Nanobody design against a DUF6508 domain-containing protein

The target was the DUF6508 domain-containing protein from Acetoanaerobium: MNNKDKKQLLINLHVPNTEYKHEVFYKALQEMDDLIGDYSKYFIDMDVDKALELTATANYELCCALLTLTLREDYWSEGSFEERYKAGQIMDIVNRMIELLE

The starting nanobody, numbered sequentially along its chain: QVQLVESGGGLVQPGGSLRLSCAASGSIFIFNAMGWYRQAPGEQRESVASMTDNGLTYYADSVKGRFTISRDNAKNTVALQMNSLKPEDTAVYYCHAFLDSRDEHERYWGQGTQVTVSS

Co-folded model of the target and the binder:
Amino acid sequence: MNNKDKKQLLINLHVPNTEYKHEVFYKALQEMDDLIGDYSKYFIDMDVDKALELTATANYELCCALLTLTLREDYWSEGSFEERYKAGQIMDIVNRMIELLE
Amino acid sequence: QVQLVESGGGLVQPGGSLRLSCAASGSIFIFNAMGWYRQAPGEQRESVASMTDNGLTYYADSVKGRFTISRDNAKNTVALQMNSLKPEDTAVYYCHAFLDSRDEHERYWGQGTQVTVSS
């Protein structure tokens, strides 16, 4: 997927009426081929909240790792993705990715 | 079979501390994550704290700064240091282990230990 199509897909994630947000974000990152299966190598011995503070200065690859982290965190800590979405942390990553694709 | 055994629950006054421990037996695998959930009567189970095998750590907002999770991967143990306990921390605490297998996500639960914070 080229950068123009990726950017449009990321922009489309701003739709507020998504019932299954985790699935929507997971499928988007999967379709873009930007899921980082080995995301944990970026975040050794780290508090997830501290990892998410990296968003403001992250490059595109690190953003993909951060978004993958938040999606996978929900598997071992149920409800965490919704908490982070409500806190604006998920969309902060998405907005950084859009900025970097310009 | 995998068994998770919790210890360290009890009755404590507000402002007090408790340390929960959990040991996994019957597994030769290092779990991808271990942690603690809690459930008060009439409420949904909630994640309290979790740690992956590489030290990536989650805390619920309600316990940040008061609770500290630690893990020994070689012993398949996880502990929760609970400081500055409040009446709202009263619940049954469940040890949880997560294994990410090729075909499915496997979840294991302890039987629970009661934590009561009351005068």

Nothing was tested at the bench; all structures and effects on binding are model predictions.

The first variant, Ala33→Phe/Thr57→Leu, was predicted to be severely damaging. In the starting design, Ala33 of CDR1 lay against target Trp76, and Thr57 of CDR2 made backbone hydrogen bonds with target Met46 and Val48. The variant could not be placed reliably on the target. Phenylalanine may have crowded Trp76, but the mutations were not separated.

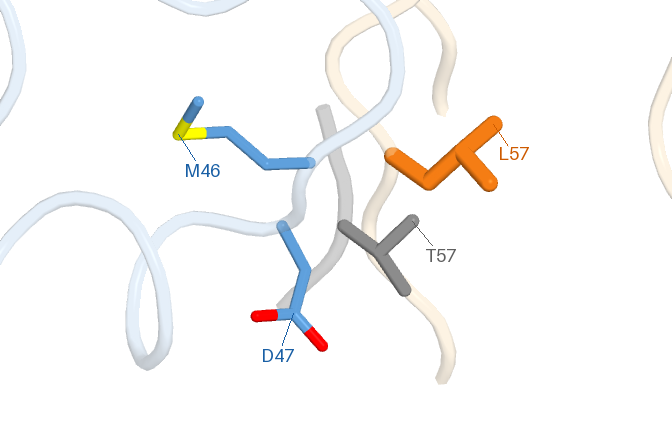
Thr57→Leu beside target Met46 and Asp47, with the old side chain gray, the new one orange and target residues blue. Throughout, dashed lines are the polar contacts of just the one model drawn; only those that persist from model to model count as bonds in the text.

Ser50→Asn/His96→Tyr/Phe98→Tyr/His105→Tyr left computed binding about level. In CDR2, Asn50 kept serine's hydrogen bond to the target Trp76 backbone and added one to Ser77. In CDR3, Tyr96 bonded to the backbone of target Tyr75, while binder Arg107 lost its bond there, and the other new tyrosines preserved the existing aromatic contacts. The starting design remained the incumbent, the best design so far.

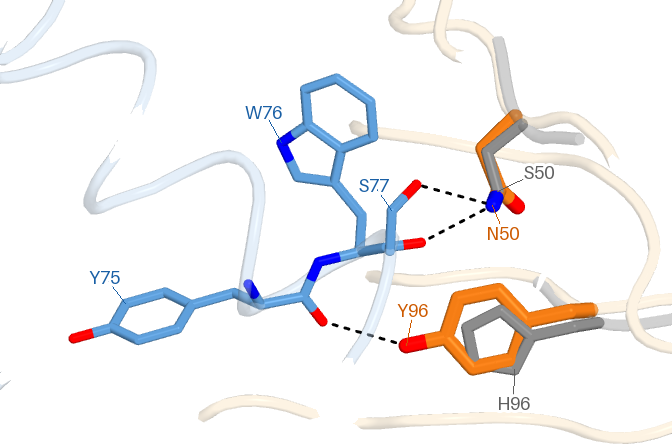
Ser50→Asn and His96→Tyr with target Tyr75, Trp76 and Ser77.

Ser50→Asp alone sent computed binding sharply down. Aspartate still touched target Trp76 but lost the hydrogen bond to its backbone. Serine and asparagine can both donate a hydrogen bond and charged aspartate cannot, which suggests that this position needs a neutral donor.

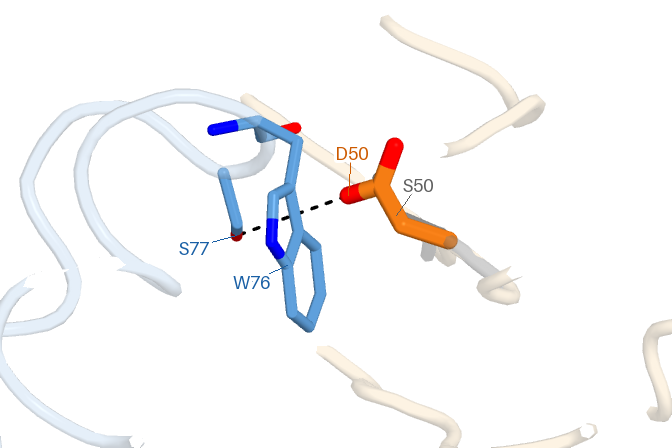
Ser50→Asp with target Trp76 and Ser77.

Asn54→Leu, in CDR2, was predicted to be advantageous and became the incumbent. Asparagine had hydrogen-bonded to target Ser40. Leucine instead rested against Ser40 and Lys41 while keeping the backbone bond to Asp45, and binder Leu56 gained contact with target Tyr39. Covering this helical surface with a nonpolar side chain was apparently worth more than the lost hydrogen bonds.

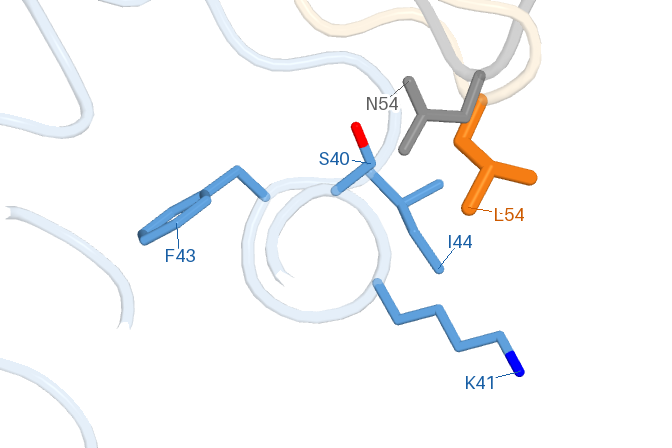
Asn54→Leu with target Ser40, Lys41, Phe43 and Ile44.

Leu56→Pro/Arg107→Lys brought a large predicted loss, with no dependable binding mode. Leu56 of CDR2 had sat among target Tyr39, Phe43, Val48, Leu69 and Trp76, and Arg107 had bonded to the target Tyr75 backbone. Proline would fill that hydrophobic pocket poorly and constrain the loop, making it the likelier cause, though it was not isolated.

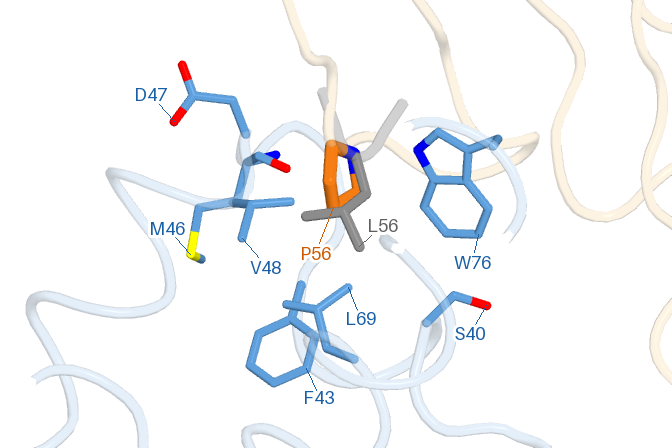
Leu56→Pro with target Phe43, Met46, Val48, Leu69 and Trp76.

Thr52→Ser greatly underperformed the incumbent in silico. Threonine in this CDR2 position had leaned on target Trp76, whereas serine made no lasting contact, and the backbone bond from binder Gly55 to target Met46 disappeared. The missing methyl group probably helped seat the loop against the tryptophan.

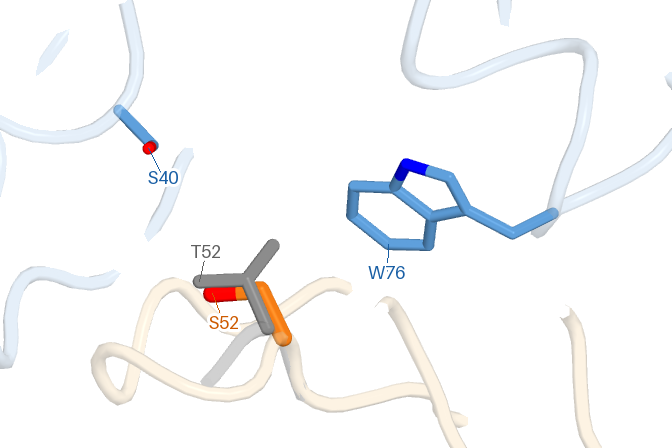
Thr52→Ser with target Ser40 and Trp76.

Tyr58→Arg/His105→Phe was predicted to boost binding, and both mutations were carried forward. Tyr58 of CDR2 had contacted target Trp76, Ser77 and Ser80 and hydrogen-bonded to Glu83. Arginine formed a salt bridge with Glu83 and a hydrogen bond to Ser77, although it also approached the positive target Arg84. Phe105 lay against target Tyr75 as histidine had. The new charge pair was a plausible source of the gain.

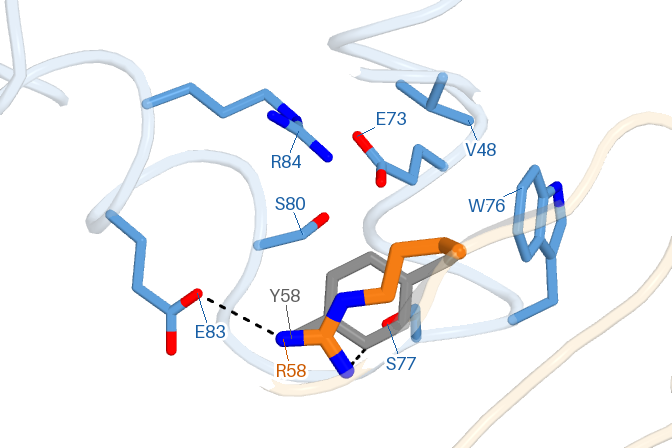
Tyr58→Arg with target Ser77, Ser80, Glu83 and Arg84.

Phe98→Leu was predicted to be tolerated, and the incumbent stayed. Leucine covered target Tyr75 and Trp76 just as phenylalanine had, so an aromatic ring seemed unnecessary here.

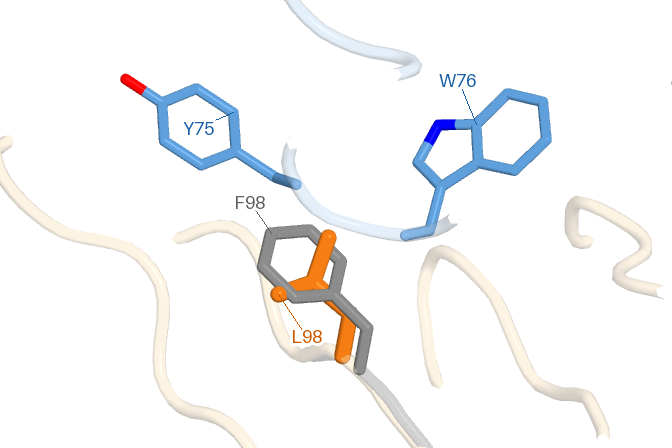
Phe98→Leu with target Tyr75 and Trp76.

With Thr52→Ile/Leu56→Pro/Tyr59→Ser/Asp100→Glu, computed binding fell steeply and the model found no convincing complex. Binder Tyr59 had only grazed target Asp47, and Asp100 of CDR3 had paired with target Arg72. Changing both Thr52, against target Trp76, and the pocket-filling Leu56 probably mattered more.

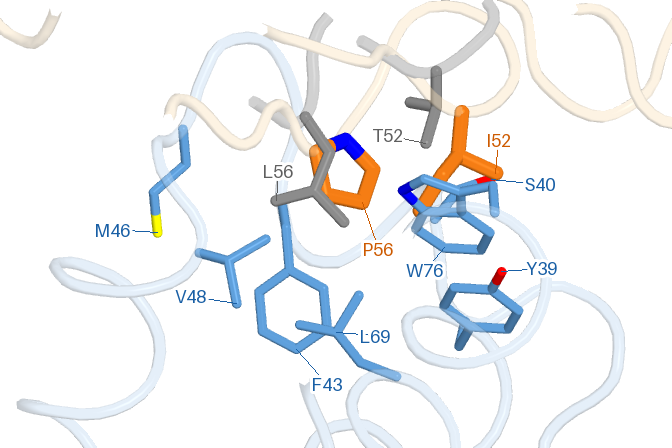
Leu56→Pro and Thr52→Ile with target Tyr39, Phe43, Val48, Leu69 and Trp76.

Thr52→Asp/Leu54→Gly/Arg58→Tyr/Asp100→Glu was predicted to diminish binding greatly. Asp52 and Gly54 only brushed the target, giving up the packing on Trp76 and on Ser40 and Lys41, respectively. Tyr58 touched target Glu73 and Ser77 but could not replace the salt bridge to Glu83. Glu100 kept the pairing with target Arg72, so the damage probably lay in CDR2.

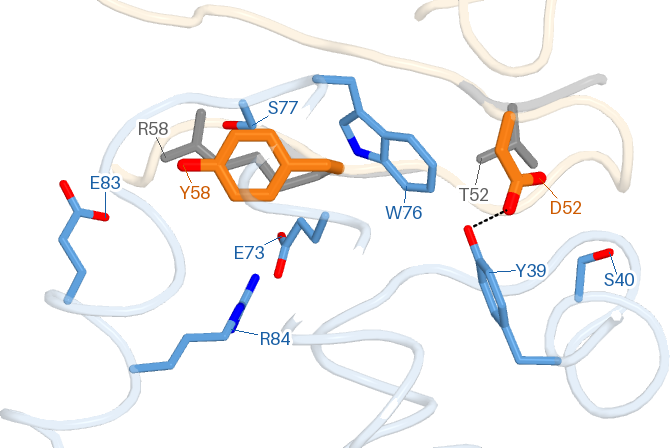
Arg58→Tyr and Thr52→Asp with target Ser40, Glu73, Trp76, Ser77 and Glu83.

Phe98→Leu/Asp100→Glu made little predicted difference and was not adopted. Leu98 again met target Tyr75 and Trp76, and the longer Glu100 still paired with target Arg72. Either acid appeared to serve.

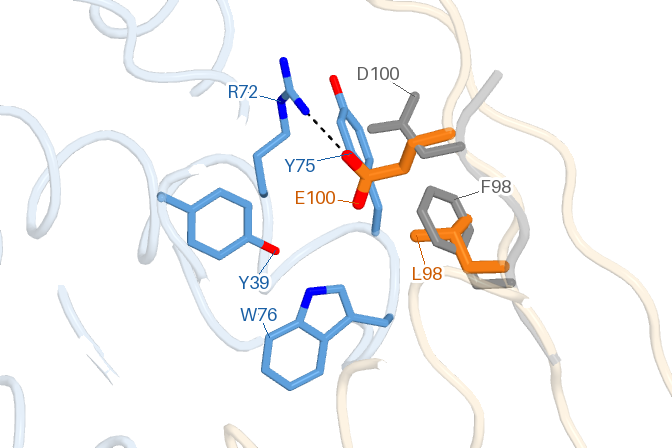
Phe98→Leu and Asp100→Glu with target Arg72, Tyr75 and Trp76.

The reversion Phe105→His performed on a par with the incumbent in silico, and phenylalanine stayed. Either ring lay against target Tyr75. This pointed to Arg58 as the source of the earlier gain from Tyr58→Arg/His105→Phe.

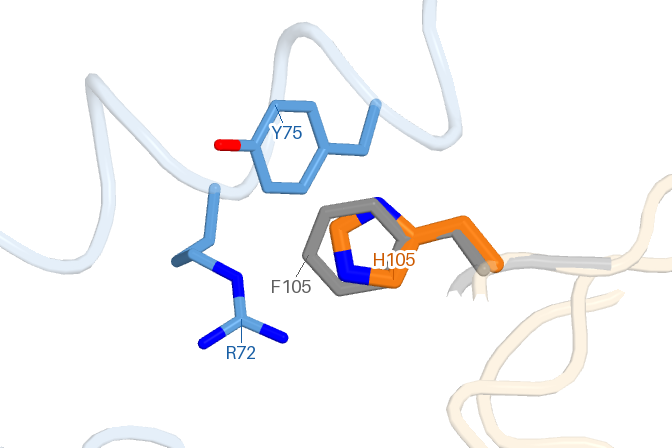
Phe105→His with target Arg72 and Tyr75.

Ala33→Tyr/Leu54→Ser/Leu56→Pro/Phe98→His gave a heavy predicted loss and no trustworthy placement. It put a bulky ring where alanine had met target Trp76, removed the leucines facing target Lys41 and the Phe43 pocket, and made the contact with target Tyr75 more polar. Any of these could have contributed.

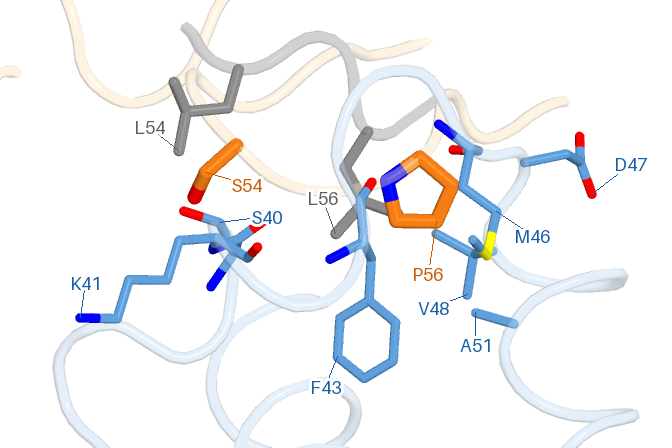
Leu56→Pro and Leu54→Ser, laid onto the earlier design's pose, with target Ser40, Lys41, Phe43, Met46 and Val48.

Phe98→Leu/Asp100→Glu/Glu106→Tyr/Arg107→Asn outperformed the incumbent in silico and replaced it. Leu98 and Glu100 kept their predecessors' partners. Position 106 had no persistent target contact before or after, and Asn107 gave up arginine's bond to the target Tyr75 backbone. Elsewhere, binder Leu56 gained contact with target Trp76, and Phe105 with target Arg72. The first two mutations had been neutral as a pair, which implicates the other two, alone or in combination with them, but their own contacts did not explain the gain.

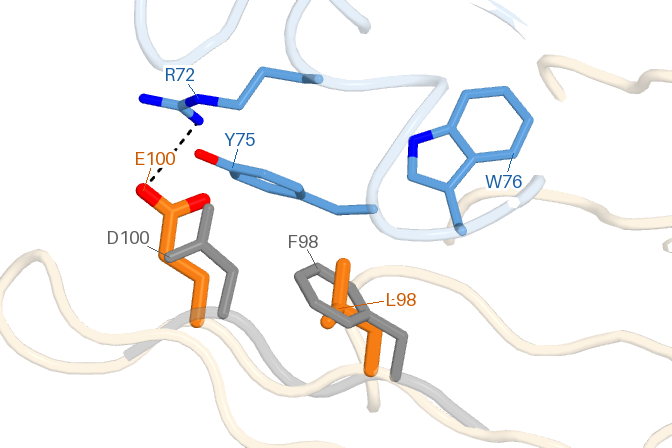
Phe98→Leu and Asp100→Glu with target Arg72, Tyr75 and Trp76.

Gly55→Ile/Leu56→Ile/Arg58→Lys/Leu98→Ala was predicted to be highly damaging, leaving the binding mode unresolved. Gly55 had sat close to target Asp45 and Met46, where a branched residue might strain the loop. The other mutations reshaped the side chain in the hydrophobic pocket, altered the partner of target Glu83, and trimmed the cover over target Tyr75 and Trp76. Their effects could not be told apart.

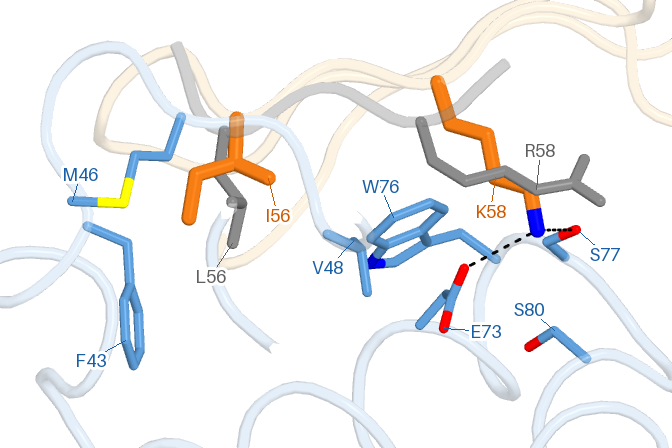
Leu56→Ile and Arg58→Lys with target Phe43, Met46, Val48, Trp76 and Ser77.

For Thr52→Ser/Leu56→Phe/Thr57→Ile/Arg58→Asn, the predicted loss was large and no reliable complex emerged. Thr52, by now also hydrogen-bonded to target Ser40, had already proved sensitive to serine on its own. Phenylalanine may also have overfilled the pocket, and asparagine could not form a salt bridge with target Glu83.

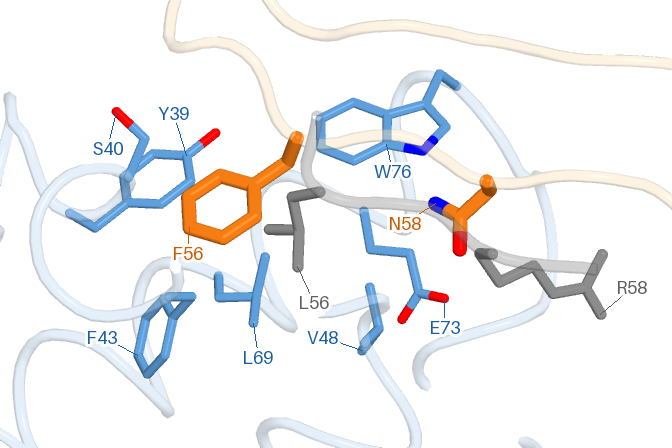
Leu56→Phe and Arg58→Asn with target Tyr39, Phe43, Val48, Leu69 and Trp76.

Leu54→Pro drove computed binding far down. Proline still touched target Ser40 but lost the contact with Lys41 and the backbone hydrogen bond to Asp45. Its lack of an amide hydrogen and its rigid ring probably both worked against that backbone pairing.

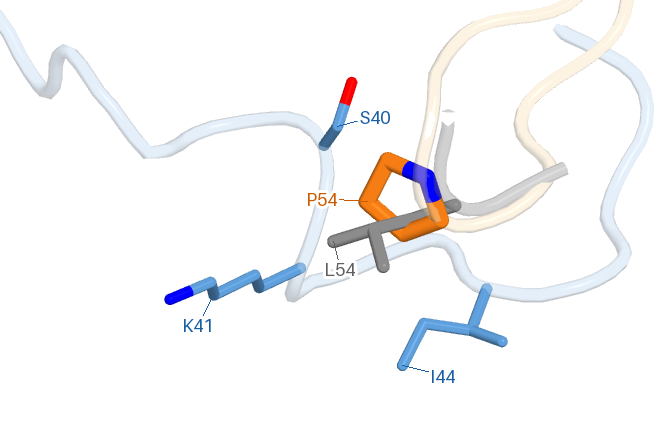
Leu54→Pro with target Ser40, Lys41 and Ile44.

Leu54→Asp/Arg58→Tyr/Leu98→Phe/Phe105→His underperformed by a wide margin in silico. Asp54 bonded to target Ser40 and kept the backbone link to Asp45 but left Lys41, and Tyr58 reduced the salt bridge with target Glu83 to a hydrogen bond. Binder Thr52 also lost its bond to Ser40. The exchanges at 98 and 105 had each been neutral earlier, so the CDR2 mutations were the likelier cause.

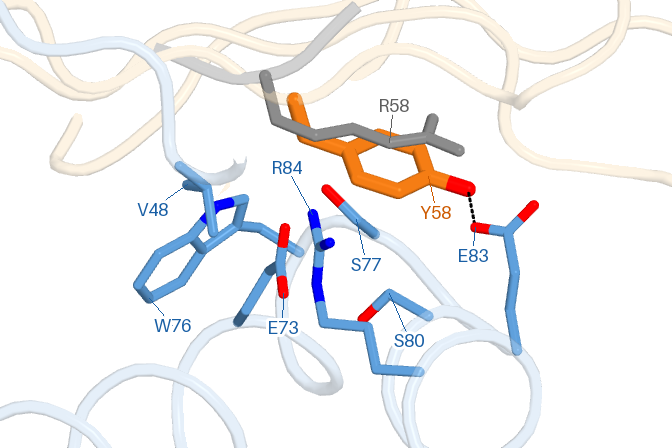
Arg58→Tyr with target Glu73, Ser77, Ser80 and Glu83.

Phe29→Tyr/Arg58→Tyr/Ser101→Arg/Asn107→Arg was predicted to diminish binding. Binder positions 29 and 101 stayed clear of the target. Arg107 regained its bond to the target Tyr75 backbone and paired with Glu78, but Tyr58 lost the link to target Glu83, and binder Leu56 slipped from target Met46 and Trp76. The added CDR3 contacts apparently did not make up for the CDR2 losses.

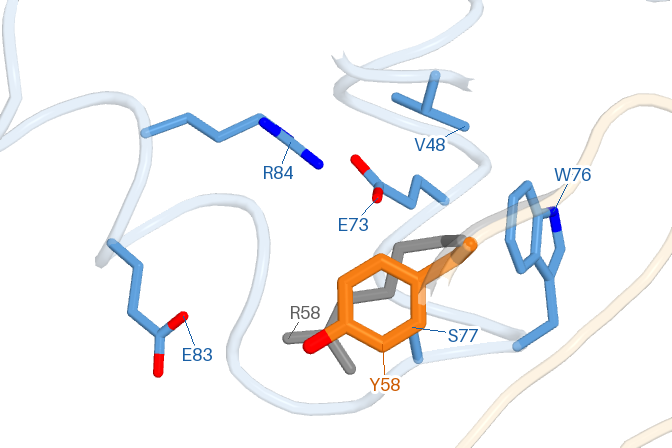
Arg58→Tyr with target Trp76, Ser77, Glu83 and Arg84.

The best design overall carried Asn54→Leu/Tyr58→Arg/Phe98→Leu/Asp100→Glu/His105→Phe/Glu106→Tyr/Arg107→Asn. It far outperformed the starting nanobody in silico, with a confidently modelled interface.

Its sequence was: QVQLVESGGGLVQPGGSLRLSCAASGSIFIFNAMGWYRQAPGEQRESVASMTDLGLTRYADSVKGRFTISRDNAKNTVALQMNSLKPEDTAVYYCHALLESRDEFYNYWGQGTQVTVSS

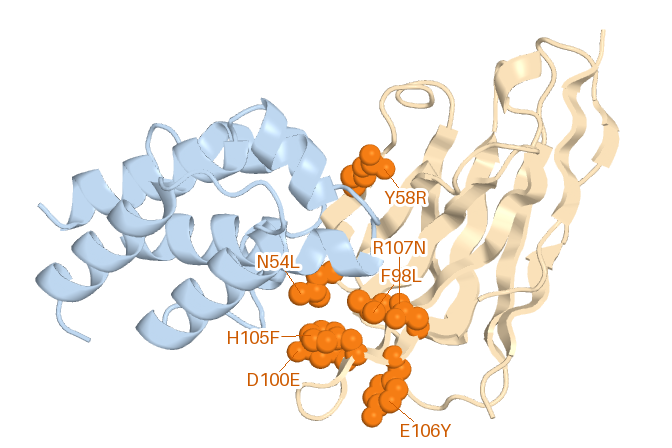
The whole final complex, with the target pale blue, the binder pale orange and side chains that differ from the start as orange spheres.

The predictions favored a binder that surrounded target Trp76 and anchored CDR2 in the hydrophobic pocket beside it. That meant leucine at 56 in the pocket, threonine at 52 against Trp76, a neutral hydrogen-bond donor at 50, leucine at 54 over target Ser40 and Lys41, and arginine at 58 opposite target Glu83. Backbone bonds from binder residues 54 and 57 held the target's Asp45 to Val48 stretch. In the framework, Tyr37 and Arg45 engaged target Glu78, and Lys64 paired with target Asp47 and Asp49.

CDR3 was more permissive in the models, accepting leucine or an aromatic residue at 98, either acid at 100 opposite target Arg72, and a ring at 105 against target Tyr75. Tyr106 and Asn107 were favored together, for unclear reasons. The clearest changes to avoid were aspartate at 50, serine at 52 and proline at 54, each strongly disfavored alone. Every variant that replaced Leu56, Gly55 or Thr57, enlarged Ala33 or gave up Arg58 was also predicted to bind less well, although those mutations always came with others.